Student: The target is an N-acetyltransferase from Microbacteriaceae: MASYTSESAAKLDGFFIEHRAAEHRFVLLHDQASAATEPAARSDEAAPSREEIGHARYHLIGDDAIDFNGTFVSPPYRGTGLSELLAHHIVTHEVTQGRRMQASCWYIEEYLARHPELTSDRA

The starting nanobody is: EVQLLESGGGLVQPGGSLRLSCAASGRTSGIIYMAWFRQAPGKERELVSEIYNDGTTYYADSVKGRFTISRDNSKNTLYLQMNSLKPEDTAVYYCNAVLPDGYWHEEYWGQGTLVTVSS

Computed backbone of the complex, before any changes:
């Protein structure tokens, strides 16, 4: 499995992150159709096959806080950098603007500890 | 492993009430919070309500004041009391439970129970 350091690089292999605001989560998806090797003369209507391979969930506390309360990445995709991209995406996303961040999930707590600039400017 | 089994769905008229139950079995002592989600035909699944082990709750704006989440830890059962039901509450309701596993949070889902609100 390749190692990814940017969402742009991951997207080339069909990995992308989608905000499911109604579910209070971000999902990590794998679009396997982007890896198609078939040149097929068929036209442009093939629907992409997308698999949810991870998510990061949050809990909004009033108007002034957000808790990151669950992170999961499927075992085959761990150790690829994808989970770090997911963590970065959610903690820097506009859903966090104006809100004090806290993390009850271990993964996001450790991520924020490794990136203190993401929390110290907000205190 | 945790298994979740919802019950209590059915057909009800607008303004009516239902109480959903979700029985948890298996390694239930590791559950850190539980939630209800719902999905109407053709719509995204949405978070309806959450309850944490300390009793803290969350409700979506669309259900505040009408729905009440509760948990009976002695029976490992999650409840959703739904009052003043509206046609837009029609959906399959799913029970959700979360357990920690190292850095990761494992989710478990029930099979769903259908609530239909119609005349």
């Amino acid at each position: 499995m390749a190692s990814y350091t940017s969402e742009s690089a991951a997207k080339l292999d069909g990995f992308f992150i989608e905000h499911r605001a109604a579910e209070h989560r971000f999902v990590l998806l794998h679009d396997q159709a982007s890896a198609a090797t078939e040149p097929a003369a068929r036209s442009d209507e093939a629907a992409p096959s997308r698999e949810e391979i991870g998510h990061a969930r949050y809990h909004l506390i009033g108007d002034d806080a957000i808790d990151f309360n669950g992170t999961f990445v499927s075992p085959p995709y761990r150790g690829t950098g994808l989970s770090e991209l997911l963590a970065h995406h959610i903690v820097t996303h506009e859903v966090t603007q104006g809100r004090r961040m806290q993390a009850s999930c271990w993964y996001i707590e450790e991520y924020l500890a490794r990136h203190p600039e993401l929390t110290s400017d907000r205190a | 492993e945790v298994q979740l089994l919802e019950s209590g769905g059915g057909l009800v008229q607008p303004g009516g009430s239902l109480r959903l139950s979700c029985a948890a079995s298996g390694r239930t002592s590791g559950i850190i919070y539980m939630a209800w989600f719902r999905q109407a035909p053709g719509k995204e699944r949405e978070l309806v309500s959450e309850i944490y082990n300390d009793g803290t709750t969350y409700y979506a704006d669309s259900v505040k004041g009408r729905f009440t989440i509760s948990r009976d830890n002695s029976k490992n059962t999650l409840y959703l009391q739904m009052n003043s039901l509206k046609p837009e509450d029609t959906a399959v309701y799913y029970c959700n439970a979360v357990l920690p596993d190292g850095y990761w949070h494992e989710e478990y889902w029930g099979q769903g129970t259908l609530v239909t609100v119609s005349s």

Tutor: All structures and effects here are computed predictions of the binding interface, not measurements.

Student: Numbering each chain sequentially, what do the binder substitutions Y52D and E107F do together?

Tutor: They are expected to hurt. In CDR2, Y52 rests against target H59 and hydrogen-bonds to N69, while E107 in CDR3 forms salt bridges with target R25 and R57. The variant cannot be placed reliably, so its contacts are unknown, and neither substitution can be blamed alone. The starting design remains the incumbent.

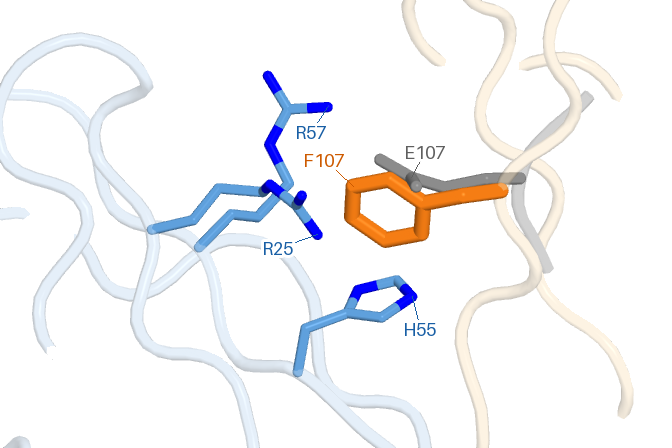
E107F is shown with target R25, H55 and R57, the old side chain in gray, the new in orange and the target in blue. Dashes in these pictures mark polar contacts in a single prediction; some don't hold up in repeat predictions, and the text doesn't count them.

Student: What about H105F, in CDR3?

Tutor: The predicted effect is neutral, so the incumbent stays. Either ring lies against target G70 and C105, and the backbone hydrogen bond to target T71 persists, as it needs no particular side chain.

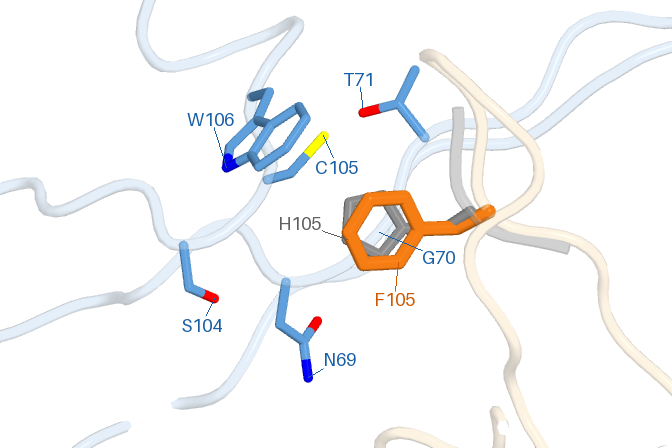
H105F is shown near target G70, T71 and C105.

Student: And Y52W?

Tutor: The modelled interface deteriorates. Tryptophan touches target N69 but loses tyrosine's hydrogen bond to it and the contact with H59. Binder Y33 also lets go of N69, and binder E50 loses its salt bridge to target R57. The larger ring may disturb its neighbours, and it is not kept.

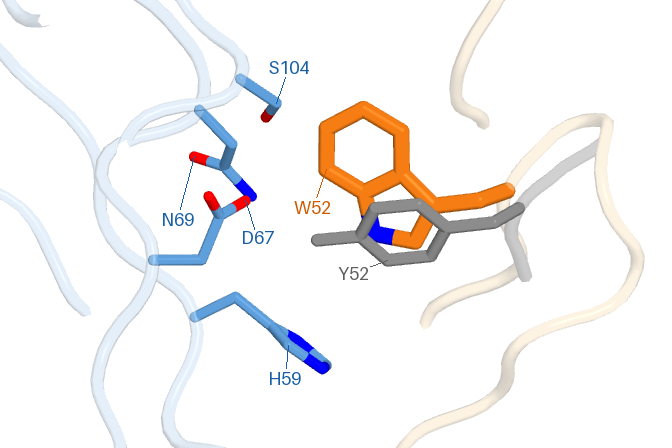
Y52W is shown with target H59, D67 and N69.

Student: What happens with W104V?

Tutor: Its predicted effect is strongly negative. This CDR3 tryptophan nestles among target T71, F72, V73, R78, S83 and Y107. With valine, no dependable binding arrangement emerges, probably because so small a side chain cannot span that surface. W104 stays.

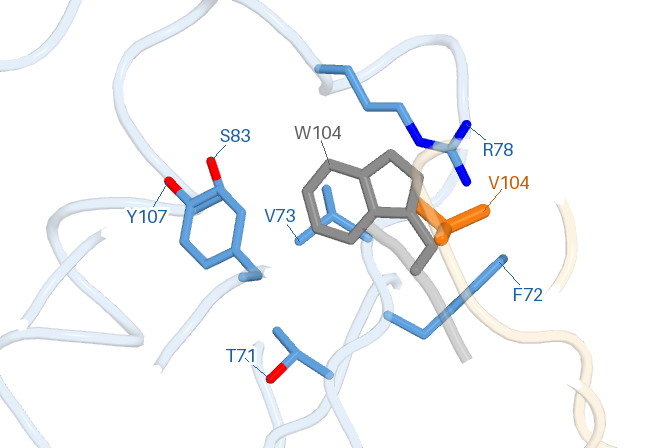
W104V is overlaid on the incumbent's pose, near target F72, R78 and Y107.

Student: How does E107A fare?

Tutor: It is expected to hurt badly. Alanine has no charge to pair with target R25 and R57, and little reach toward H55, which glutamate also touches. The variant's placement is uncertain, but the result suggests that this basic patch needs an acidic partner. E107 stays too.

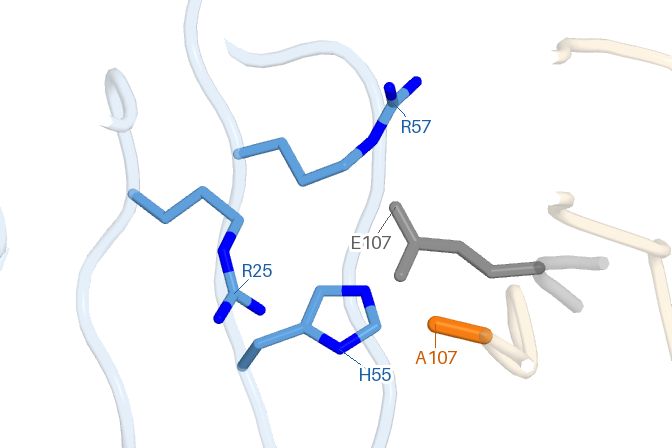
E107A is shown with target R25, H55 and R57.

Student: Suppose a step combines V98T and Y103N in CDR3.

Tutor: The modelled interface holds about level. Where valine only grazes target R57, threonine contacts it and adds a hydrogen bond. Asparagine keeps tyrosine's contact with target W106 but not Y107 or E110. Binder Y33 again loses target N69, and binder E50 its salt bridge. Gains and losses may cancel, and the incumbent stands.

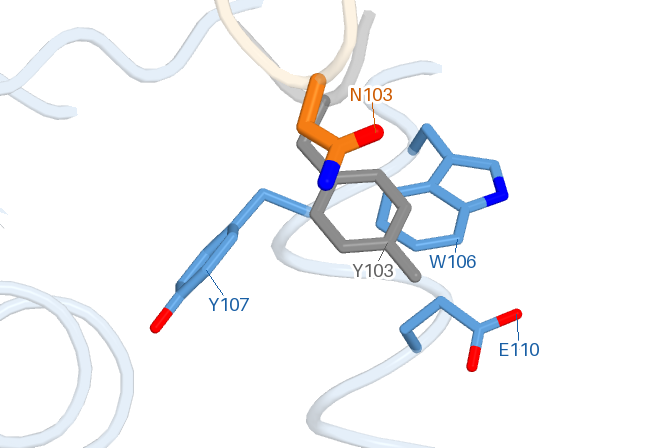
Y103N is shown with target W106, Y107 and E110.

Student: What about W104E with E107Q?

Tutor: The modelled interface deteriorates sharply, and both are dropped. Glutamate puts a charge where the broad ring was, and glutamine removes the charge facing the target's arginines. Either could be responsible, and the complex is too uncertain to show new contacts.

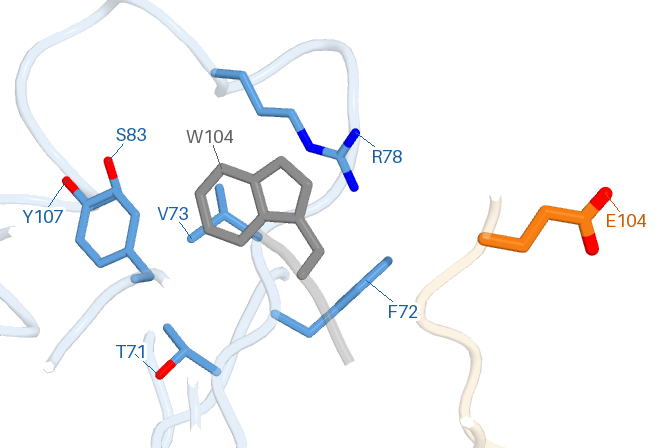
W104E is overlaid on the incumbent's pose, near target F72, R78 and Y107.

Student: And P100R, also in CDR3?

Tutor: It is expected to help, and it enters the incumbent. Neither proline nor arginine touches the target consistently here, and binder Y58 loses its hydrogen bond to target H24, so the contacts do not explain the gain.

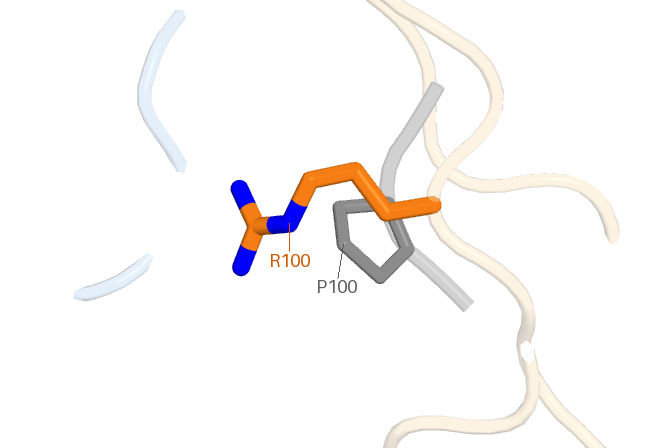
P100R is shown with no target residue close enough to draw.

Student: What does Y33F do in CDR1?

Tutor: Its predicted effect is negligible, so it is not adopted. Tyrosine leans on target R57 and hydrogen-bonds to N69, including its backbone. Phenylalanine gives up those bonds but lies against both residues, suggesting that the ring matters more than the hydroxyl.

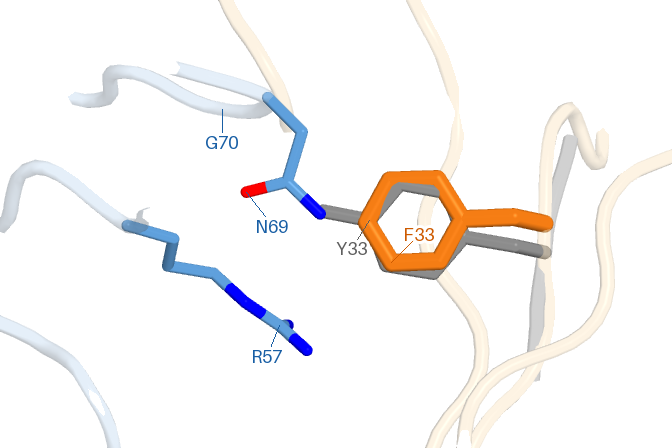
Y33F is shown with target R57, N69 and G70.

Student: How about Y33N together with E106S?

Tutor: The predicted effect is negative, leaving the incumbent in place. Asparagine only brushes target R57 and N69, and serine in CDR3 loses glutamate's contact with target F72. Binder Y58 regains its bond to target H24, but the lost packing, at either site or both, seems to outweigh that.

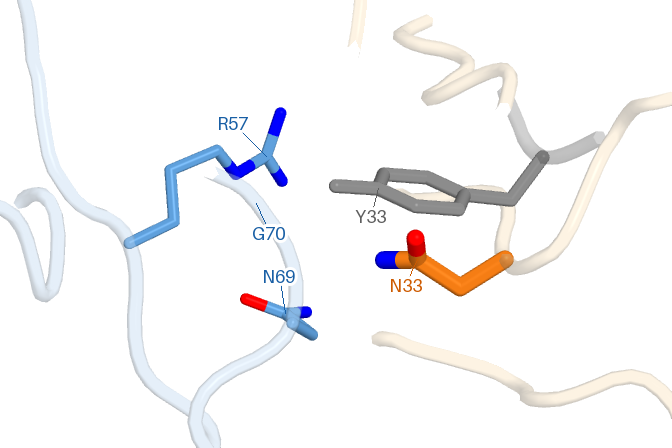
Y33N is shown with target R57, N69 and G70.

Student: What comes of Y52F with W104D?

Tutor: That step is expected to hurt severely and is discarded. Phenylalanine lacks the hydroxyl through which Y52 now bonds to target H59 and N69, while aspartate replaces the large ring at 104. With no trustworthy placement, this step cannot show where the damage arises.

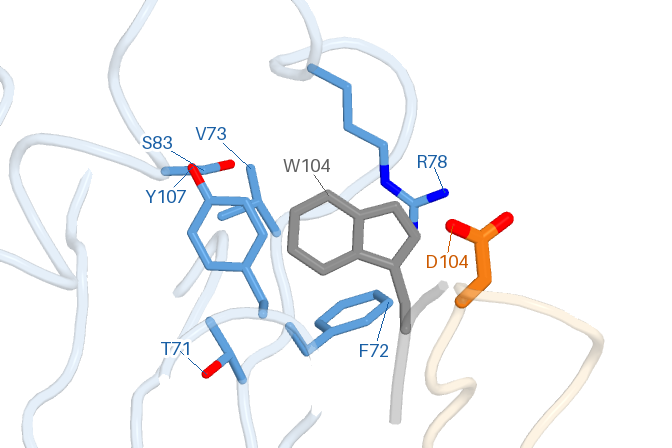
W104D is shown near target T71, F72 and Y107.

Student: And W104D alone?

Tutor: The modelled interface again deteriorates greatly, with no reliable placement, so W104D does heavy damage even without Y52F. Like valine and glutamate, aspartate probably cannot replace tryptophan's broad packing around target F72. The incumbent is unchanged.

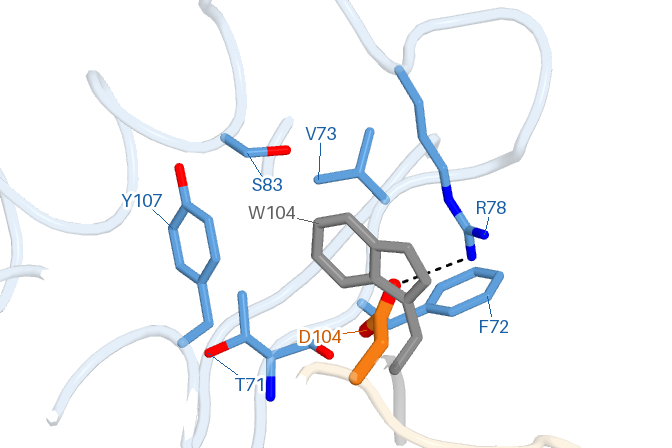
W104D is shown near target V73, R78 and S83.

Student: What does H105T do?

Tutor: The modelled interface improves, and T105 joins R100 in the incumbent. Threonine loses contact with target C105 but keeps G70 and the backbone pairing with T71, and adds a hydrogen bond to T71's backbone. A hydroxyl close to the main chain may suit this spot better than the histidine or phenylalanine ring. Hydrogen bonds also appear from binder Y52 to target D67, from binder Y58 to target H24, and between the backbones of binder Y103 and target Y107.

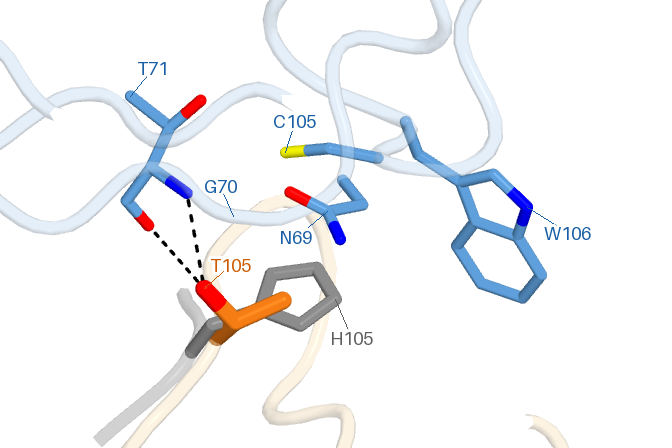
H105T is shown near target G70, T71 and C105.

Student: And Y33A?

Tutor: It is expected to hurt, so Y33 stays. Tyrosine's packing against target R57 and N69 and its bonds to N69 vanish, and alanine makes no lasting contact. Binder E50 and Y52 also lose hydrogen bonds to target H59 and D67, respectively. This fits a preference for an aromatic ring at 33.

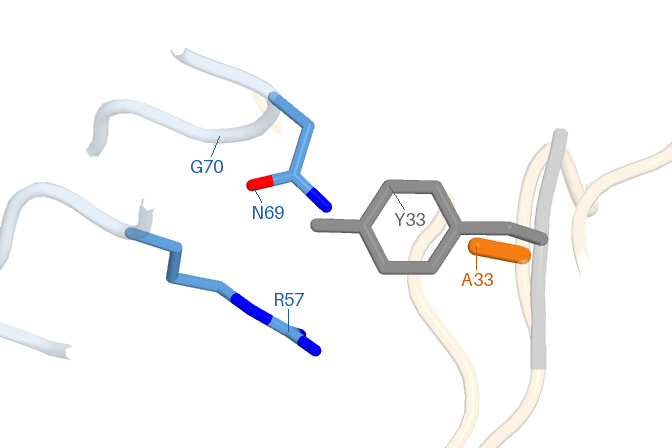
Y33A is shown with target R57, N69 and G70.

Student: What about Y52K with Y103R?

Tutor: The predicted effect is positive, and both are kept. Lysine trades tyrosine's contacts with target H59, D67 and N69 for a salt bridge to D67. Arginine loses target W106, keeps the contacts with Y107 and E110, and adds a salt bridge to E110. Binder Y33 gives up target R57 and its bonds to N69 but gains H59 and D67, while binder V98 settles against R57. Matching the target's acidic residues plausibly helps, though neither substitution can be credited alone.

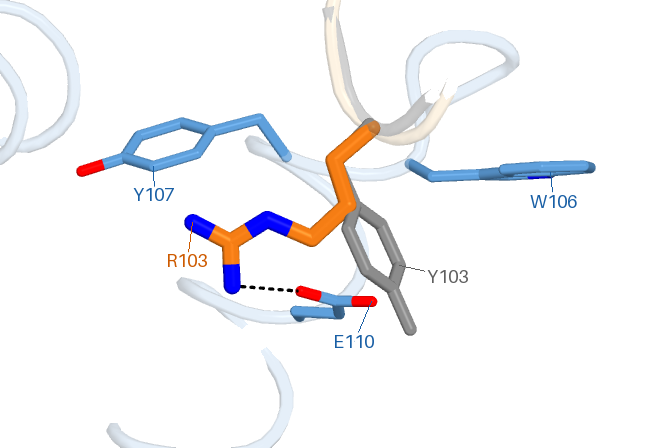
Y103R is shown with target W106, Y107 and E110.

Student: Which design comes out best?

Tutor: The one carrying Y52K, P100R, Y103R and H105T. Its modelled interface improves greatly on the start and is predicted with confidence. Here R100 does reach the target, touching W106 and hydrogen-bonding to the backbone of S104.

Its sequence is: EVQLLESGGGLVQPGGSLRLSCAASGRTSGIIYMAWFRQAPGKERELVSEIKNDGTTYYADSVKGRFTISRDNSKNTLYLQMNSLKPEDTAVYYCNAVLRDGRWTEEYWGQGTLVTVSS

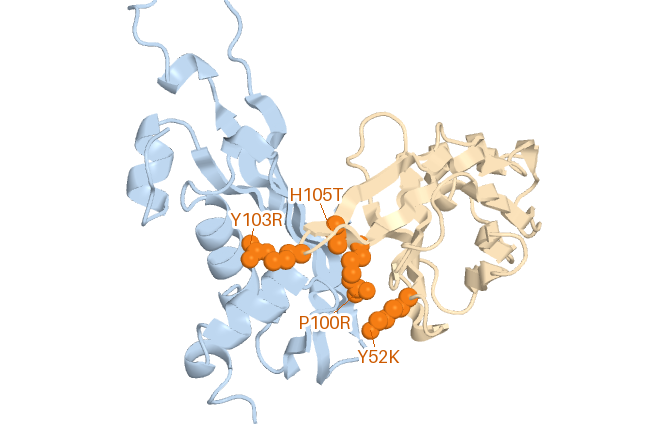
The final complex is shown with the target pale blue, the binder pale orange and the substituted side chains as orange spheres.

Student: So what does this target want from a binder?

Tutor: Above all, the predictions favor tryptophan at binder 104, covering the surface around target F72, and an acidic residue at binder 107, facing target R25 and R57. They also favor an aromatic ring at 33, threonine at 105 beside the backbone of target T71, and arginine at 100, for less clear reasons. Positive side chains at 52 and 103, opposite target D67 and E110, are favored as a pair. Binder framework residues F37, R45, E46 and L47 meet target A22 to H24, though no step tests them.

The predictions argue against small or acidic residues at 104, removing the charge at 107, stripping the ring from 33, and putting tryptophan at 52.